# Swapping side chains on a minibinder for a bacterial PilT protein-like protein

The binder covers a largely helical surface of its target, a bacterial PilT protein-like protein, where exposed hydrophobic side chains lie among lysines, arginines and a few acidic residues. It is a 92-residue minibinder that meets this surface mainly with its first and third helices.

Target sequence: MSQILLDTNSYSFFIKGDRSVTKEIYNSEFVYLSIISVGELYAGFQRGSKFSENVGILVRFLGKERMGVLKISIETAKIYGRITNELYKKGTPIPTNDVWIAAQAIETASVLVTHDSHFLEIPKLKIWKRALRLTFV

Starting binder: MSKRPGKELVRLFFLLEDEGLGTPKRRDKNGNLVEISSKNKEEEIEKFEKVAEKAKEEFIEKLKEEGREEDIEELKERMREFLEEFIEDIRQ

The predicted pose of the binder on its target:
Amino acid sequence: MSQILLDTNSYSFFIKGDRSVTKEIYNSEFVYLSIISVGELYAGFQRGSKFSENVGILVRFLGKERMGVLKISIETAKIYGRITNELYKKGTPIPTNDVWIAAQAIETASVLVTHDSHFLEIPKLKIWKRALRLTFV
Amino acid sequence: MSKRPGKELVRLFFLLEDEGLGTPKRRDKNGNLVEISSKNKEEEIEKFEKVAEKAKEEFIEKLKEEGREEDIEELKERMREFLEEFIEDIRQ
């Protein structure tokens, strides 16, 4: 059973026709967005000129049978707290929203689809194309 | 102003998803795992091509209605690339 969690930017890459993200979505049995990412997308849609179009696309995406939104639970919060403490001790801060997304990926045993290398700082997180993310900026 | 046909590829993806093309297993309306009905890769490719061709005709008509005829050749090229990549994946 393959299941992936898209971070916010990876959803945006999909919408722009990025072939590698699109193929990963096509070949996965279940595809999730975090409710945190949905919030970030809505905030970004408010700043653009195509709000209704962008909302319509997101609603259609989430309406597919194998797509879904992950909600925050008490278990998510426990994992979030552990990750935040580990990052604090290492001196490697990561944006709060990204830590929530990572916590959900760990909680659900999903592979995180991301292009951001800062997720490599989070232990036990499965990352799509991990070897490519080890190449540095 | 040049407009790239990126959202047409997303619409194609949605049409393919509605036809059940993609992963070998998915959940039905009752939440049960169902296998895509055919393991015959050539039947899947024929369905894929039929959906894509119909979508292409639709997208071209829409571009003409929007006065974006200069984008038609780029759309055709991007759809061709998409089809070749995904058909090759199905065959593997």

All structures here are predicted, and every binding outcome is computed from them rather than measured. Each design makes one swap in the best binder so far, which I call the reference.

## 1. Phe13→Tyr

All told, the Phe13→Tyr variant is predicted to bind more weakly than the starting binder. In the binder's first helix, Phe13 rests against the target's Phe14, Thr22, Ile25 and Tyr26. Tyrosine adds a hydroxyl, which may be hard to accommodate in such nonpolar surroundings. The variant has no reliable bound model, so that is only an inference.

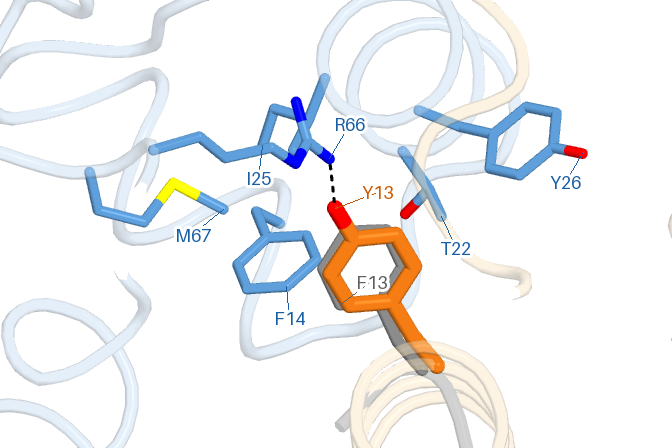
Phe13→Tyr near the target's Phe14, Thr22, Ile25 and Tyr26, with the old side chain gray, the new one orange and target residues blue. Only one of the repeated predictions is pictured each time, with dashes for its possible hydrogen bonds; the description keeps to bonds found in a majority of the models.

## 2. Phe13→Ala

Benchmarked against the reference, Phe13→Ala ranks far lower for predicted binding. Alanine trades the whole ring for a methyl group, probably leaving the same hydrophobic patch unfilled. Again the binder cannot be placed with confidence, and Phe13 stays.

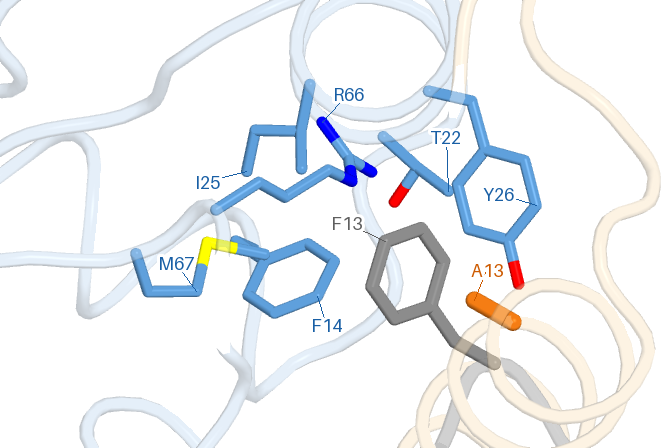
Phe13→Ala beside the target's Phe14, Thr22, Ile25 and Tyr26.

## 3. Glu17→His

With Glu17→His in place, the binder is expected to underperform the reference. Glu17, a turn further along the first helix, lies against the target's Lys64 and Arg66 and forms a salt bridge with the arginine. Histidine has no negative charge to offer this basic pair, a plausible cause, though the variant's position on the target is uncertain.

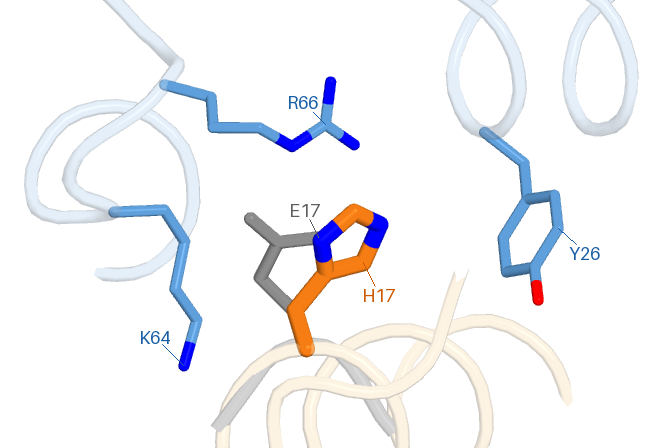
Glu17→His with the target's Tyr26, Lys64 and Arg66.

## 4. Gly22→Met

Overall, the Gly22→Met variant is predicted to bind more strongly. Gly22, in the loop after the binder's first helix, only grazes the target's Tyr26. Methionine lies against that ring, and its backbone hydrogen-bonds to the target's Arg66.

The binder's Pro24 and Leu33 also reach the target's Asn27 and Glu29, respectively, while its Phe13 loses touch with Tyr26. The gain may therefore come from both covering the tyrosine and reseating the loop. This becomes the reference.

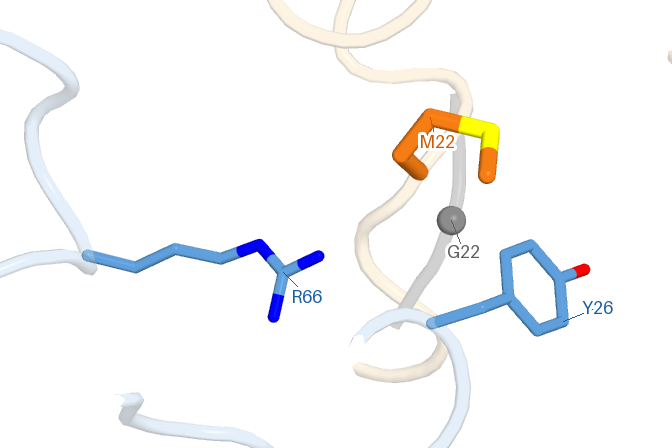
Gly22→Met with the target's Tyr26 and Arg66.

## 5. Lys7→Arg

Against the new reference, Lys7→Arg ranks about equally for predicted binding. In the reference, Lys7 sits in the binder's N-terminal loop and forms a salt bridge with the target's Glu53. Arginine keeps it, adding a hydrogen bond to the target's Asn54 and contact with Ile57. The binder's Pro24 meanwhile leaves the target's Asn27. The additions bring no net benefit, so Lys7 stays.

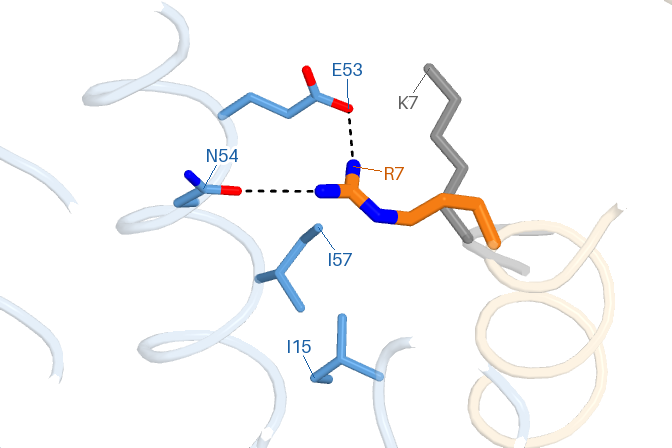
Lys7→Arg among the target's Ile15, Glu53, Asn54 and Ile57.

## 6. Phe13→Leu

With Phe13→Leu, the binder is predicted to fall far short of the reference. Phe13 now nestles among the target's Phe14, Thr22, Ile25 and Met67. Leucine is hydrophobic too, but smaller and branched, and it yields no trustworthy bound arrangement. The patch seems to need the size and flat shape of a ring.

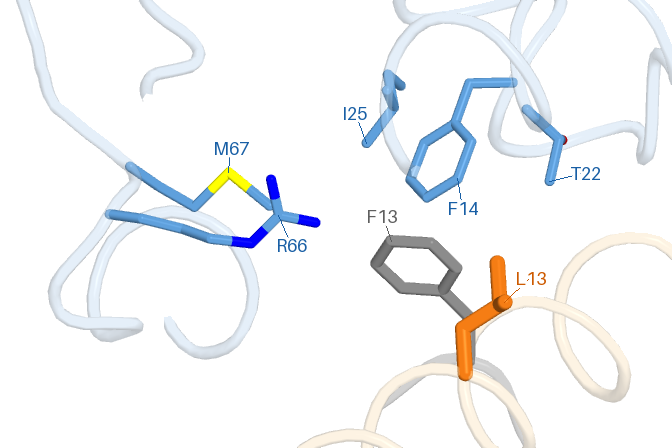
Phe13→Leu near the target's Phe14, Thr22, Ile25 and Met67.

## 7. Met22→Leu

On balance, the Met22→Leu variant binds more weakly in the predictions. Leucine makes no lasting contact with the target, giving up both the packing on Tyr26 and the backbone hydrogen bond to Arg66.

Its neighbors shift as well: the binder's Pro24 leaves the target's Tyr26 and Asn27, and Phe13 trades Met67 for Tyr26. New contacts from the binder's Lys25 and Arg27 do not compensate. A branched side chain may fit here less easily than flexible methionine.

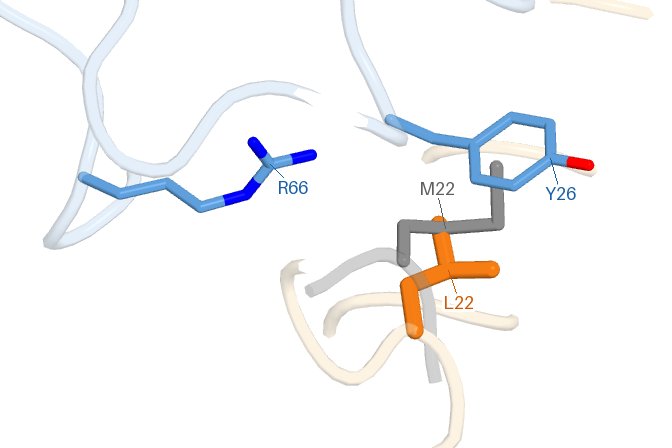
Met22→Leu beside the target's Tyr26 and Arg66.

## 8. Met22→Phe

Compared with the reference, Met22→Phe ranks lower for predicted binding. Phenylalanine still rests on the target's Tyr26, but the backbone hydrogen bond to Arg66 disappears, as do the contacts of the binder's Pro24 with Asn27 and Leu33 with Glu29. Covering the tyrosine is apparently insufficient if the loop sits differently. Met22 stays.

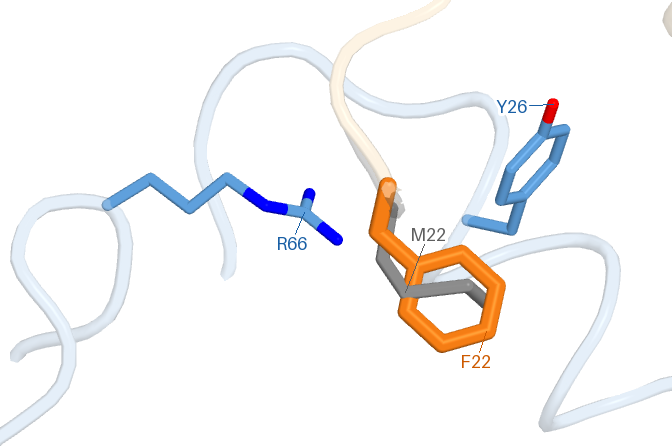
Met22→Phe beside the target's Tyr26 and Arg66.

## 9. Arg27→Met

With Arg27→Met in place, the binder is expected to trail the reference. Arg27, on the binder's first strand, just brushes the target's Phe30. Methionine instead lies against the target's Glu29, while the binder's Leu33 loses that residue and Phe13 loses Met67. Removing a positive charge near a glutamate could contribute, but the contacts do not settle the cause.

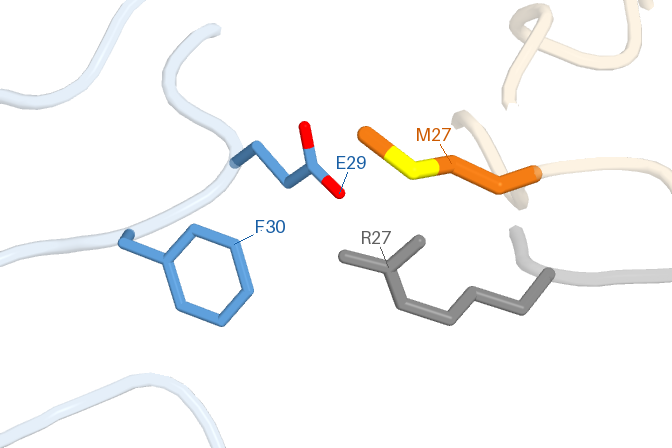
Arg27→Met with the target's Glu29 and Phe30.

## 10. Phe48→Tyr

All told, Phe48→Tyr makes little difference to predicted binding. Phe48, in the binder's second helix, has no consistent contact with the target, and tyrosine only skims the target's Tyr26. Elsewhere, the binder's Glu81 loses its salt bridge with the target's Arg19. The position looks peripheral, and the swap is not kept.

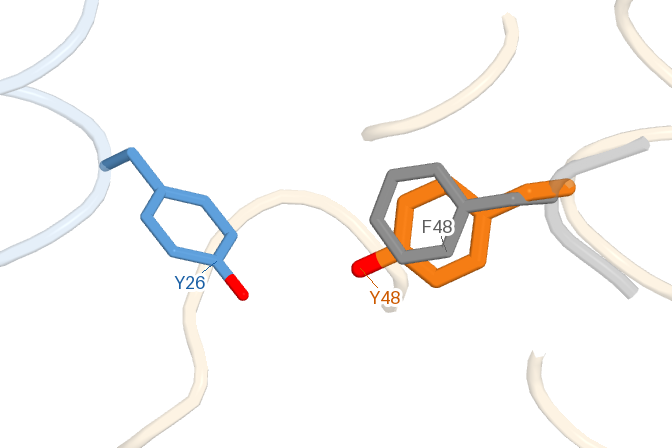
Phe48→Tyr near the target's Tyr26.

## 11. Glu17→Asp

Benchmarked against the reference, Glu17→Asp comes out about level for predicted binding. The shorter aspartate no longer lies along the target's Arg66, but it still touches Lys64 and forms salt bridges with both. The binder's Leu33 loses the target's Glu29. Together with the histidine result, this suggests that charge matters more than length. Glu17 is retained.

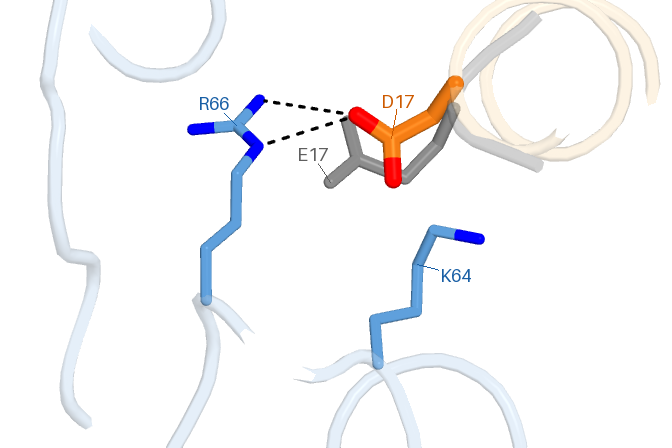
Glu17→Asp with the target's Lys64 and Arg66.

## 12. Glu81→Leu

With Glu81→Leu, the binder is predicted to roughly match the reference. Glu81, in the third helix, pairs with the target's Arg19, which leucine hardly reaches. Other contacts reshuffle: the binder's Arg27 gains a salt bridge with the target's Glu24, and its Arg78 hydrogen-bonds to the backbone of the target's Lys16. Either the original bridge is worth little or these changes offset its loss. The reference stands.

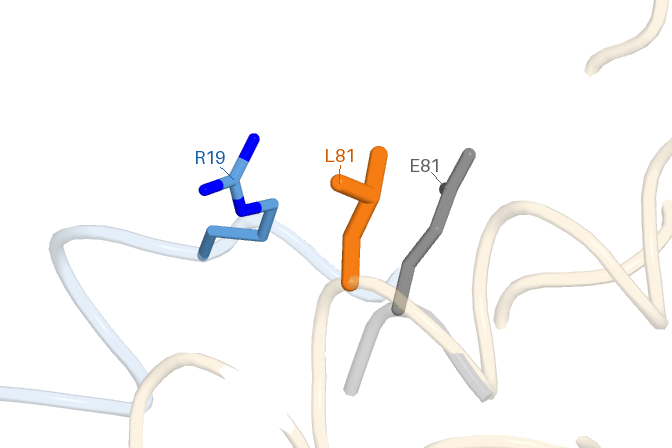
Glu81→Leu beside the target's Arg19.

## 13. Glu17→Gln

Overall, the Glu17→Gln variant is predicted to bind more weakly. Glutamine is nearly the shape of glutamate but neutral, so it cannot form the salt bridge with the target's Arg66. No dependable bound model emerges. Still, with histidine also falling behind and aspartate holding level, negative charge is the likeliest requirement.

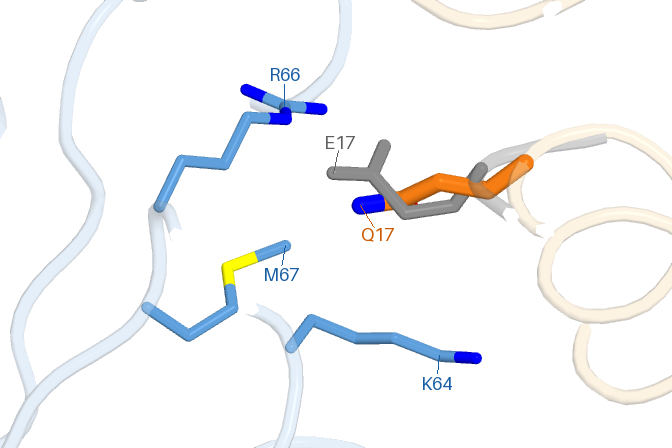
Glu17→Gln with the target's Lys64, Arg66 and Met67.

## 14. Lys7→Tyr

Set against the reference, Lys7→Tyr ranks higher for predicted binding. The salt bridge with the target's Glu53 goes, but the ring settles against Ile15, Glu53 and Ile57, and the residue hydrogen-bonds to Asn54. The binder's Phe13 loses contact with the target's Met67.

Arginine also reaches Asn54 and Ile57 without improving anything, so tyrosine's advantage probably lies in its broader nonpolar coverage, including Ile15. Tyr7 joins Met22 in the reference.

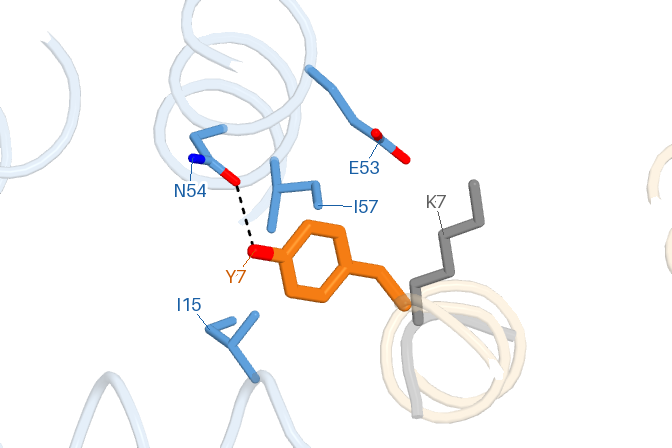
Lys7→Tyr among the target's Ile15, Glu53, Asn54 and Ile57.

## 15. Phe82→Tyr

With Phe82→Tyr in place, the binder is expected to perform much like the reference. In the third helix, Phe82 has only a glancing contact with the target's Thr22, and tyrosine sits against it more fully. However, the binder's Pro24 leaves the target's Tyr26 and its Phe86 leaves Lys23. The hydroxyl seems tolerated here, unlike at position 13, but Phe82 stays.

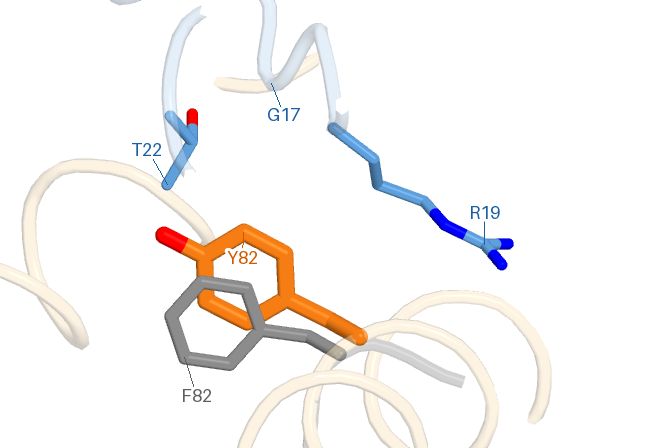
Phe82→Tyr with the target's Gly17, Arg19 and Thr22.

## 16. Phe14→Ile

All told, swapping the binder's Phe14→Ile gives far weaker predicted binding. This first-helix ring spans the target's Ile57, Arg60, Phe61 and Lys64, whereas isoleucine keeps only Arg60. The binder's Pro24 also moves from the target's Tyr26 to Glu29. A short, β-branched side chain probably cannot reach the nonpolar surface that the ring covers, and Phe14 is kept.

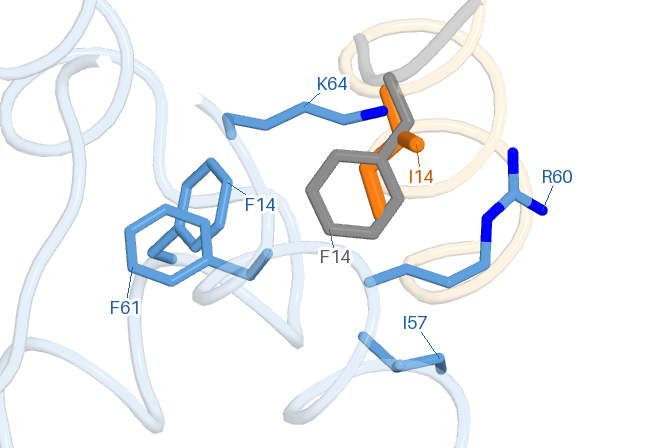
The binder's Phe14→Ile among the target's Phe14, Ile57, Arg60, Phe61 and Lys64.

## 17. Asp89→Pro

Benchmarked against the reference, Asp89→Pro ranks far higher for predicted binding. Asp89, near the end of the third helix, forms a salt bridge with the target's Lys23, while proline makes no persistent target contact. The binder's Phe86 also loses Lys23, and Phe13 regains the target's Met67.

These contacts do not explain so large a gain. Proline tends to interrupt helices and might reshape the binder's tail, but that is speculation. Pro89 is carried into the reference.

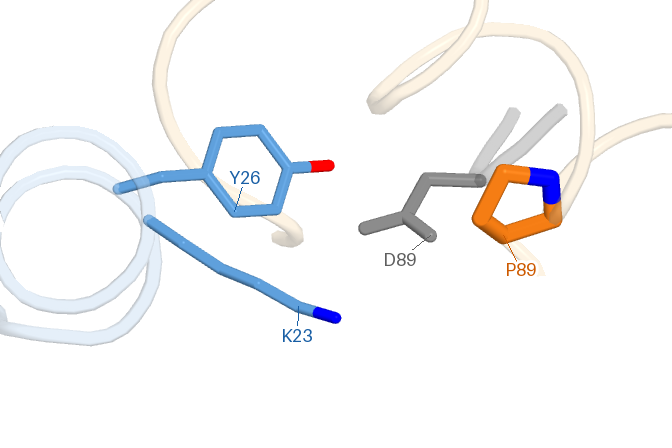
Asp89→Pro near the target's Lys23 and Tyr26.

## 18. Phe13→Met

With Phe13→Met, the binder is predicted to lag far behind the reference. Methionine is flexible and nonpolar, but lacks the flat face that phenylalanine presents to the target's Phe14, Thr22, Ile25 and Met67. The bound arrangement is again uncertain. Tyrosine, the only aromatic replacement tried, costs the least, which supports the idea that the ring matters.

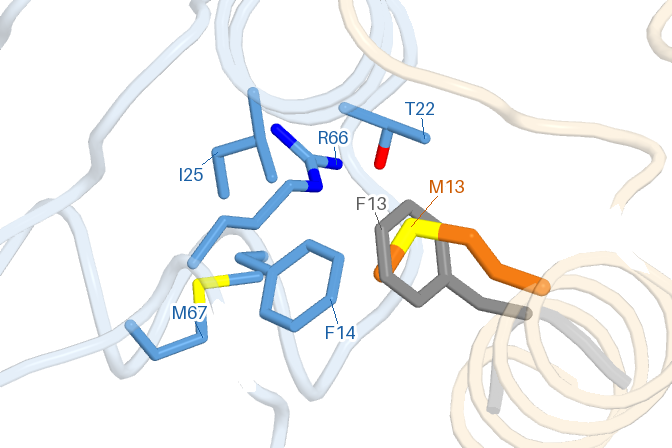
Phe13→Met near the target's Phe14, Thr22, Ile25 and Met67.

## The best design

The best binder carries Lys7→Tyr, Gly22→Met and Asp89→Pro. It ranks far above the starting binder for predicted binding, and its interface is modelled with confidence.

Final binder: MSKRPGYELVRLFFLLEDEGLMTPKRRDKNGNLVEISSKNKEEEIEKFEKVAEKAKEEFIEKLKEEGREEDIEELKERMREFLEEFIEPIRQ

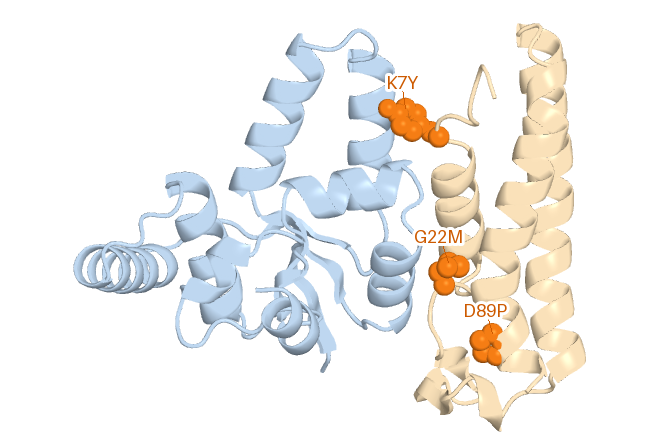
The final complex, with the target pale blue, the binder pale orange and the side chains that differ from the start as orange spheres.

## What this target wants from a binder

The predictions favor an interface built on the binder's first helix. Keep phenylalanine at position 13, against the target's Phe14, Thr22, Ile25 and Met67, and at position 14, against Ile57, Arg60, Phe61 and Lys64. Position 17 needs an acid, glutamate or aspartate, facing the target's Lys64 and Arg66. The binder's Val10 and Asp18 add hydrophobic packing and a salt bridge, though neither is tested.

In the flanking loops, the predictions prefer tyrosine at position 7, covering the target's Ile15 and Ile57, and methionine at position 22, lying on Tyr26 with its backbone bonded to Arg66. The third helix looks more forgiving, tolerating leucine at 81 and tyrosine at 82. Proline at 89 is strongly favored, for reasons that remain unclear.

The computed results argue against nonaromatic residues or an added hydroxyl at binder position 13, isoleucine at 14, neutral residues at 17, leucine or phenylalanine in place of Met22, and methionine at 27.